Substitutions in a minibinder against MatP

The target is a bacterial MatP N-terminal domain-containing protein.

Target sequence: MKVSNEDAQATAIYLLRAASRPAFWRDVPFDKKLEAVDSLNSIGRSPSELTEWINKYLTAEQINKLGTSIRQRRRRGYGVGKSITISDKAHRILKRLAEVDGCNLSEVIEKRLARAYKNTWDHK

Starting binder: PDRVERAVRRFINRTTGYPEDRRDALAYFREVYRSFKRRYAGIRDPERLRGKLRLALAFFEFEVRHGAAKRAAARAAQ

Structure prediction before any mutation:
């Protein structure tokens, strides 16, 4: 995978969030996990350093998930969203869940409320 | 220090029920702690070192819990 200048910030944010979750590192030797995290924390938004890190530490499956996430963020970054006003408490809840899930606020709503939304389509 | 090991032993005892599993988890902790000390021997800032230790322990605890869950699932499946 090659990280473009346009995608560098989103990629860095994604990786920092993902690498903080222990489940991300399934089947990776303990020493390699520490090395990878320390390396990631020492690089900035450099496309070349991010590219090298990704190719060194990520599996093909993880690279595919990263690529999908970046493409989705690019598509959602232009004017397709709706603005809503919510309480400070609601915003803090969504923000925390977004941090845990490694996604934006809209994706939290779309994923975590999906079942409830489906259930409203009962036309029987 | 010895406080870290005592906390880890409590965690292992809560998370594993079989003596061999407890032994294996403790052996794994000692390996993890040796690697941690080797890697971060040069860190002088206590807060930085504490942060690195928290992450190392989070990785360790996840691996022990995952092993316990996998064993429970295998037993249920026969």
């Amino acid at each position: 995978m090659k990280v473009s200048n346009e995608d560098a910030q989103a990629t860095a944010i994604y990786l920092l969030r993902a690498a903080s979750r222990p489940a991300f590192w399934r089947d990776v030797p303990f020493d390699k996990k520490l090395e990878a995290v320390d390396s990631l924390n020492s690089i900035g938004r450099s496309p070349s350093e991010l590219t090298e890190w990704i190719n060194k530490y990520l599996t093909a499956e993880q690279i595919n998930k990263l690529g999908t996430s970046i493409r989705q963020r690019r598509r959602r970054g232009y004017g397709v969203g709706k603005s809503i006003t919510i309480s400070d408490k609601a915003h803090r809840i969504l923000k925390r869940l977004a941090e845990v899930d490694g996604c934006n606020l809209s994706e939290v709503i779309e994923k975590r409320l999906a079942r409830a939304y489906k259930n409203t389509w009962d036309h029987k | 220090p010895d406080r870290v090991e005592r906390a880890v032993r409590r965690f292992i005892n809560r998370t594993t029920g079989y003596p061999e599993d407890r032994r294996d988890a403790l052996a794994y902790f000692r390996e993890v702690y040796r690697s941690f000390k080797r890697r971060y021997a040069g860190i002088r800032d206590p807060e930085r070192l504490r942060g690195k230790l928290r992450l190392a322990l989070a990785f360790f605890e996840f691996e022990v819990r995952h092993g316990a869950a996998k064993r429970a699932a295998a037993r249920a499946a026969q």

All structures and effects here come from computing and comparing predicted interfaces, not from measurement.

1. Problem: The starting binder is the first reference. Its Arg39, on helix 2, lies against target Leu34, Glu35 and Asp38, forming a salt bridge with Asp38. What does glutamate in its place do? Solution: The predicted loss is large, and no reliable complex emerges. A negative charge probably forfeits the bridge and repels both target acids.

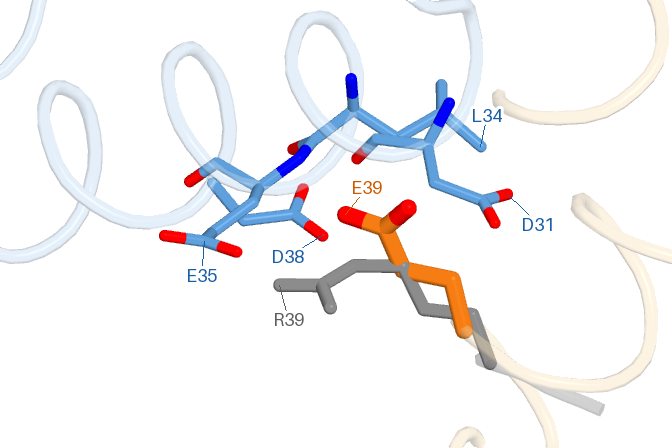
Glutamate (orange) in place of binder Arg39 (gray), overlaid on the reference pose, with target Asp31, Leu34, Glu35 and Asp38 in blue. The close-ups each come from a single predicted structure, whose polar contacts are dashed; the text counts only contacts that most of the models share.

2. Problem: How does neutral asparagine fare in place of binder Arg39, the partner of target Asp38? Solution: The variant is predicted to bind far more weakly, and its placement is uncertain. Avoiding repulsion seems insufficient, since asparagine lacks both arginine's charge and its reach.

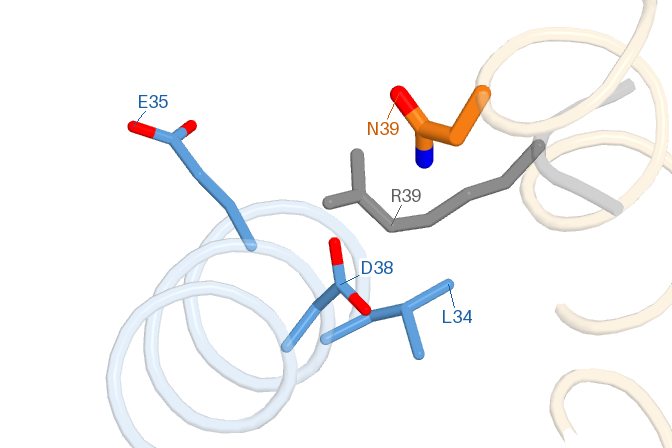
Asparagine in place of binder Arg39, with target Leu34, Glu35 and Asp38.

3. Problem: Binder Leu55, on helix 3, rests against target Val37. What follows from tyrosine in its place? Solution: This is a poorer predicted binder, with no dependable pose. The larger, hydroxyl-bearing ring may fit this hydrophobic contact less well than leucine.

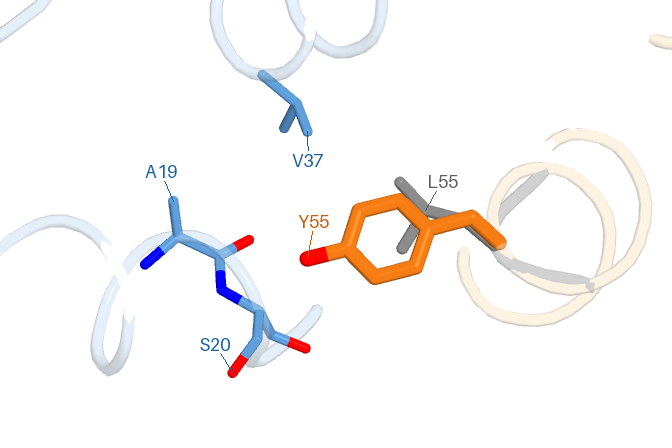
Tyrosine in place of binder Leu55, overlaid on the reference pose, with target Ala19, Ser20 and Val37.

4. Problem: The binder takes isoleucine in place of Val32, phenylalanine in place of Tyr40 and valine in place of Ala58. The old residues respectively touch target Phe30, hydrogen-bond to Asp38 and graze Pro22. What happens? Solution: The combination is predicted to be very damaging and leaves the complex unresolved. Losing tyrosine's hydrogen bond may matter, as may added bulk, but the causes cannot be separated.

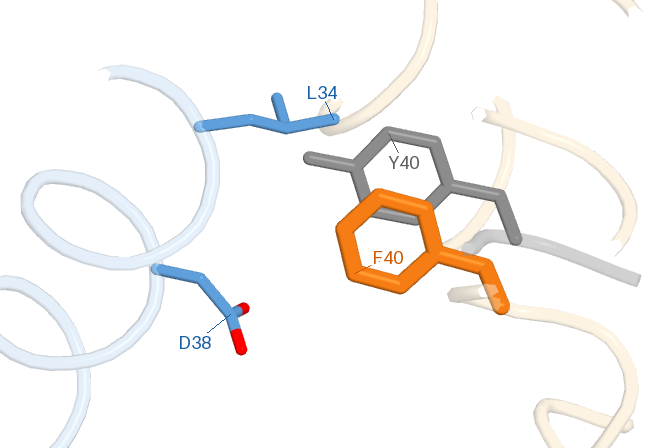
Phenylalanine in place of binder Tyr40, with target Leu34 and Asp38.

5. Problem: Binder Ser35, on helix 2, hydrogen-bonds to target Asp31. What is the effect of arginine in its place? Solution: The variant is predicted to bind more tightly and becomes the reference. Arginine lies against the same aspartate and forms a salt bridge with it, so the gain may reflect added packing, charge pairing or both.

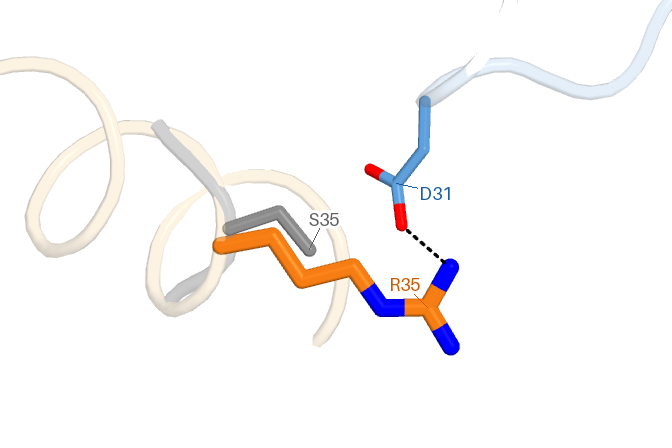
Arginine in place of binder Ser35 beside target Asp31, with the old binder overlaid on the new pose.

6. Problem: Binder Arg39 still bridges to target Asp38 and touches Leu34 and Glu35. What does tyrosine in its place bring? Solution: A large predicted loss follows, without a trustworthy pose. The ring offers packing surface but presumably cannot make up for the missing charge.

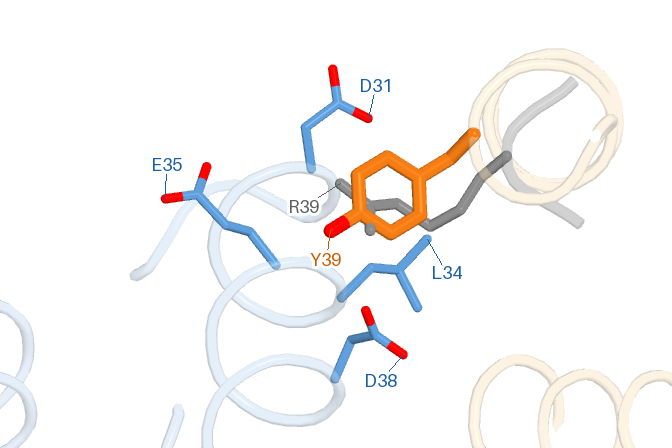
Tyrosine in place of binder Arg39, with target Asp31, Leu34, Glu35 and Asp38.

7. Problem: This step puts histidine in place of binder Arg35, lysine in place of Arg39 and leucine in place of Phe59. The arginines pair with target Asp31 and Asp38, while the phenylalanine, on helix 3, nestles among target Pro22, Trp25, Phe30, Lys33 and Leu34. What results? Solution: Predicted binding is far weaker, and the arrangement is uncertain. Leucine may underfill the hydrophobic patch and both bridges may suffer, but no single substitution can be blamed.

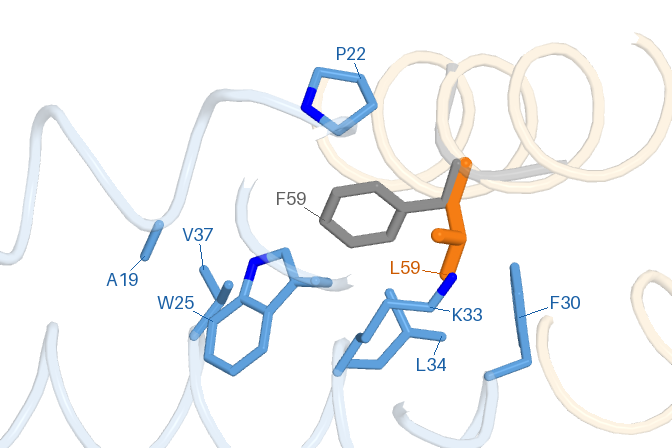
Leucine in place of binder Phe59, overlaid on the reference pose, with target Pro22, Trp25, Phe30, Lys33 and Leu34.

8. Problem: Binder Tyr28 grazes target Phe30, binder Arg48 has no steady partner, and binder Phe62 covers target Pro22 and Ala23. What comes of arginine, lysine and aspartate in their respective places? Solution: The set is predicted to be tolerated, with little change, so the reference stays. Binder Asp62 still touches target Pro22 and bridges to target Arg26, which binder His66 now also contacts. Binder Glu63, however, loses its bridge to target Lys33, and these changes may cancel.

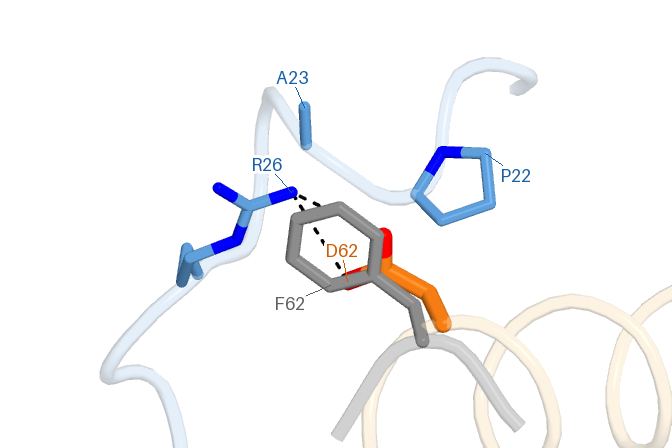
Aspartate in place of binder Phe62, with target Pro22, Ala23 and Arg26.

9. Problem: How does glutamine perform in place of binder Arg39, which meets target Leu34, Glu35 and Asp38? Solution: It makes a much poorer predicted binder that cannot be placed reliably. Although longer than asparagine, glutamine is also neutral, which again points to the salt bridge.

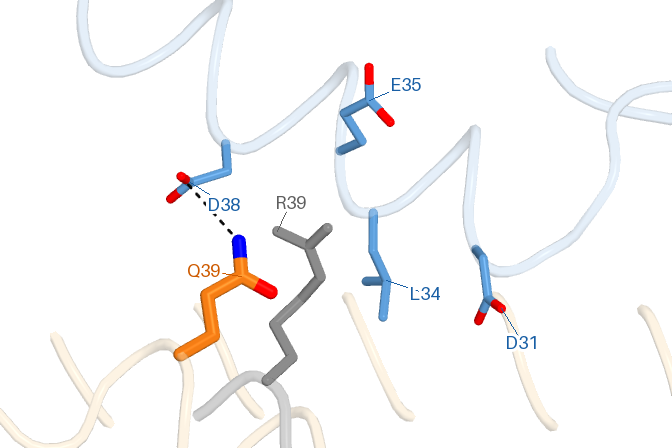
Glutamine in place of binder Arg39, with target Asp31, Leu34, Glu35 and Asp38.

10. Problem: The binder receives isoleucine in place of Tyr28, phenylalanine in place of Val32 and lysine in place of Phe59. All three old residues meet target Phe30, the tyrosine only lightly. What is the outcome? Solution: The predicted loss is severe, with no clear pose. A charge in the hydrophobic patch is a plausible cause, though either other substitution could contribute.

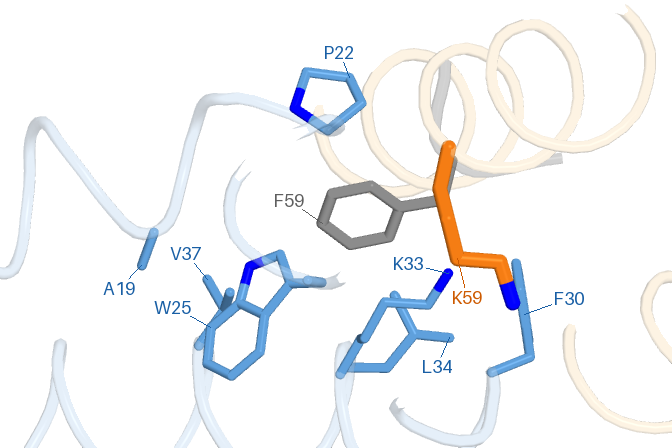
Lysine in place of binder Phe59, overlaid on the reference pose, with target Pro22, Trp25, Phe30, Lys33 and Leu34.

11. Problem: Consider isoleucine in place of binder Val32, tyrosine in place of Lys52 and lysine in place of Glu63. The originals respectively touch target Phe30, bridge to Asp38 and bridge to Lys33. How does the design fare? Solution: It is predicted to bind far more weakly, and its contacts are uncertain. Removing two salt bridges while setting a lysine opposite target Lys33 is a likely explanation, although no substitution is isolated.

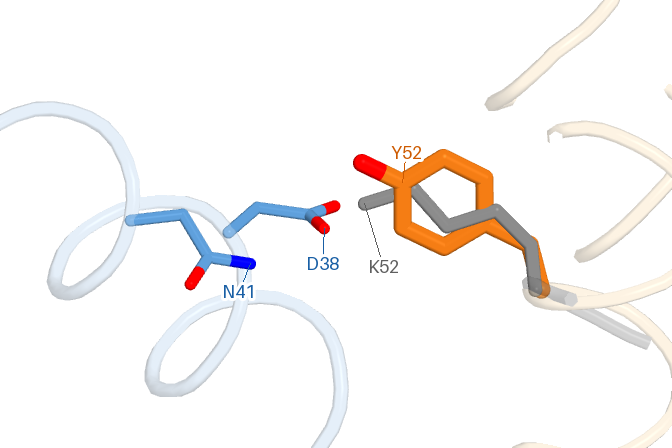
Tyrosine in place of binder Lys52, overlaid on the reference pose, with target Asp38 and Asn41.

12. Problem: Binder Tyr28, on helix 2, brushes target Phe30. What does phenylalanine in its place do? Solution: Removing just this hydroxyl is predicted to be highly damaging, and no reliable complex forms in the prediction. The light contact does not explain so large an effect.

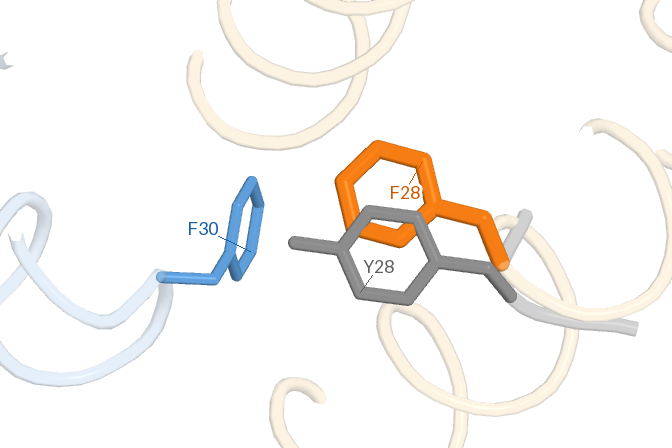
Phenylalanine in place of binder Tyr28, with target Phe30.

13. Problem: This step puts valine in place of binder Arg35, glutamine in place of Arg48 and aspartate in place of Glu63. Of the old residues, the first bridges to target Asp31, the second has no steady contact and the third bridges to target Lys33. What follows? Solution: There is a predicted gain, and all three substitutions enter the reference. Binder Val35 sits against target Phe30 and Asp31, while binder Asp63 keeps the bridge. Binder Arg39 and Phe59 add packing with target Asp38 and Val37 respectively, and binder Arg71, on helix 4, bridges to target Asp27. The shorter side chains may let the proteins sit closer, but the credit belongs to the set.

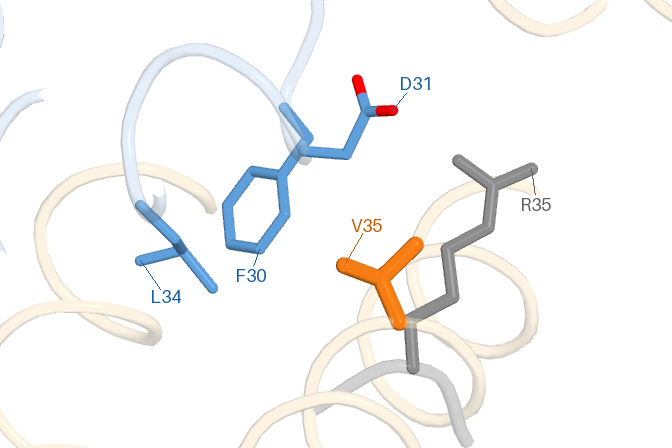
Valine in place of binder Arg35, with target Phe30, Asp31 and Leu34.

14. Problem: Binder Asp63, on helix 3, pairs with target Lys33. What happens with methionine in its place? Solution: Predicted binding weakens sharply, and the pose becomes uncertain. Methionine cannot form the salt bridge, which suggests that this position needs an acid.

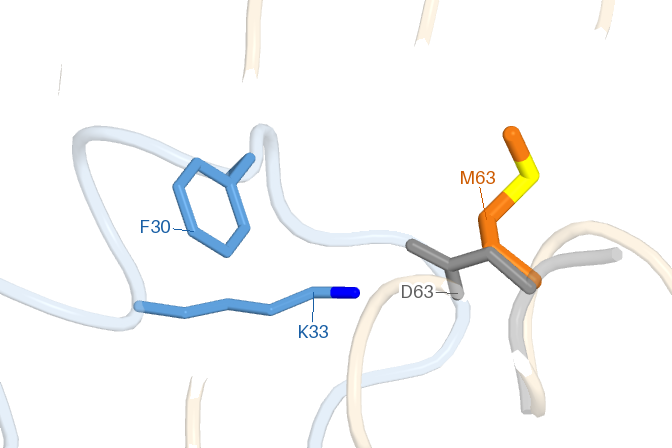
Methionine in place of binder Asp63, with target Phe30 and Lys33.

15. Problem: The binder takes leucine in place of Val32, aspartate in place of Phe62 and glutamate in place of Asp63. On the target, the old residues meet Phe30, the Pro22 and Ala23 pair, and Lys33 respectively. What is the effect? Solution: The result is a poorer predicted binder. Leucine and glutamate keep their positions' partners, while aspartate touches target Pro22 and trades Ala23 for a bridge to Arg26. Binder Arg39 and Phe59 lose the packing gained in step 13, perhaps because the combination loosens the fit.

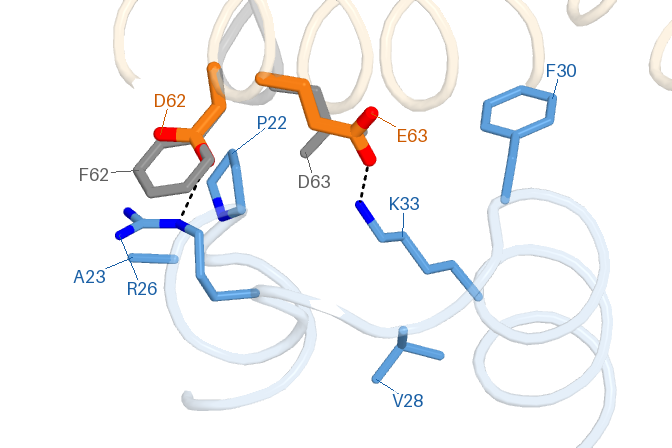
Aspartate in place of binder Phe62 and glutamate in place of Asp63, with target Pro22, Ala23, Arg26 and Lys33.

16. Problem: What comes of histidine in place of binder Arg39, arginine in place of Tyr40 and histidine in place of Asp63? The first two old residues engage target Asp38, and the third target Lys33. Solution: The predicted loss is large, with no dependable pose. Histidine is mostly neutral and probably sustains neither salt bridge, though losing tyrosine's hydrogen bond may also count.

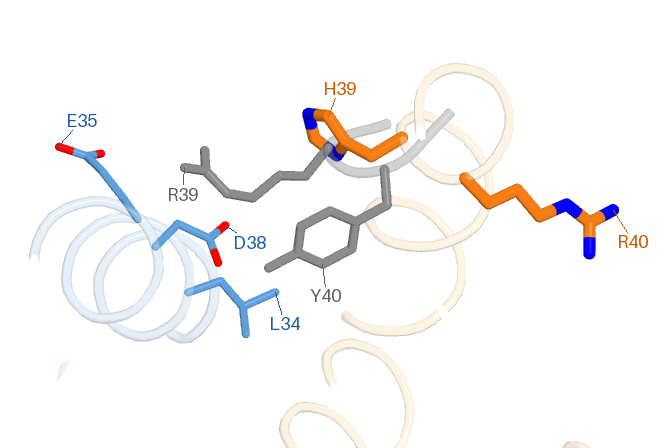
Histidine in place of binder Arg39 and arginine in place of Tyr40, overlaid on the reference pose, with target Leu34, Glu35 and Asp38.

The best design comes from step 13 and is predicted to bind far more tightly than the start. It carries valine in place of Ser35, glutamine in place of Arg48 and aspartate in place of Glu63.

Final binder: PDRVERAVRRFINRTTGYPEDRRDALAYFREVYRVFKRRYAGIRDPEQLRGKLRLALAFFEFDVRHGAAKRAAARAAQ

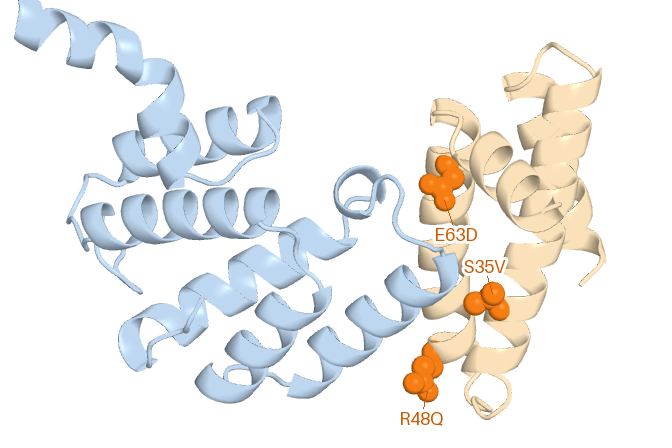
The final complex, with the target pale blue, the binder pale orange and side chains that differ from the start as orange spheres.

The predictions favor a hydrophobic center bordered by complementary charges, supplied mainly by binder helices 2 and 3. Binder Phe59 fills the patch around target Trp25, Phe30 and Leu34. Binder Tyr28, Val32, Val35 and Ala56 surround target Phe30, while binder Leu55 covers target Val37 and binder Phe62 covers target Pro22 and Ala23. Around this center, binder Arg39, Tyr40 and Lys52 engage target Asp38, an acid at binder position 63 pairs with target Lys33, and binder Arg71 reaches target Asp27.

Single substitutions in the binder argue against an acidic or neutral residue at 39, methionine at 63, tyrosine at 55 and removal of the Tyr28 hydroxyl. Replacing its Phe59, Tyr40 or Lys52 also looks unfavorable, though only combined substitutions support that inference.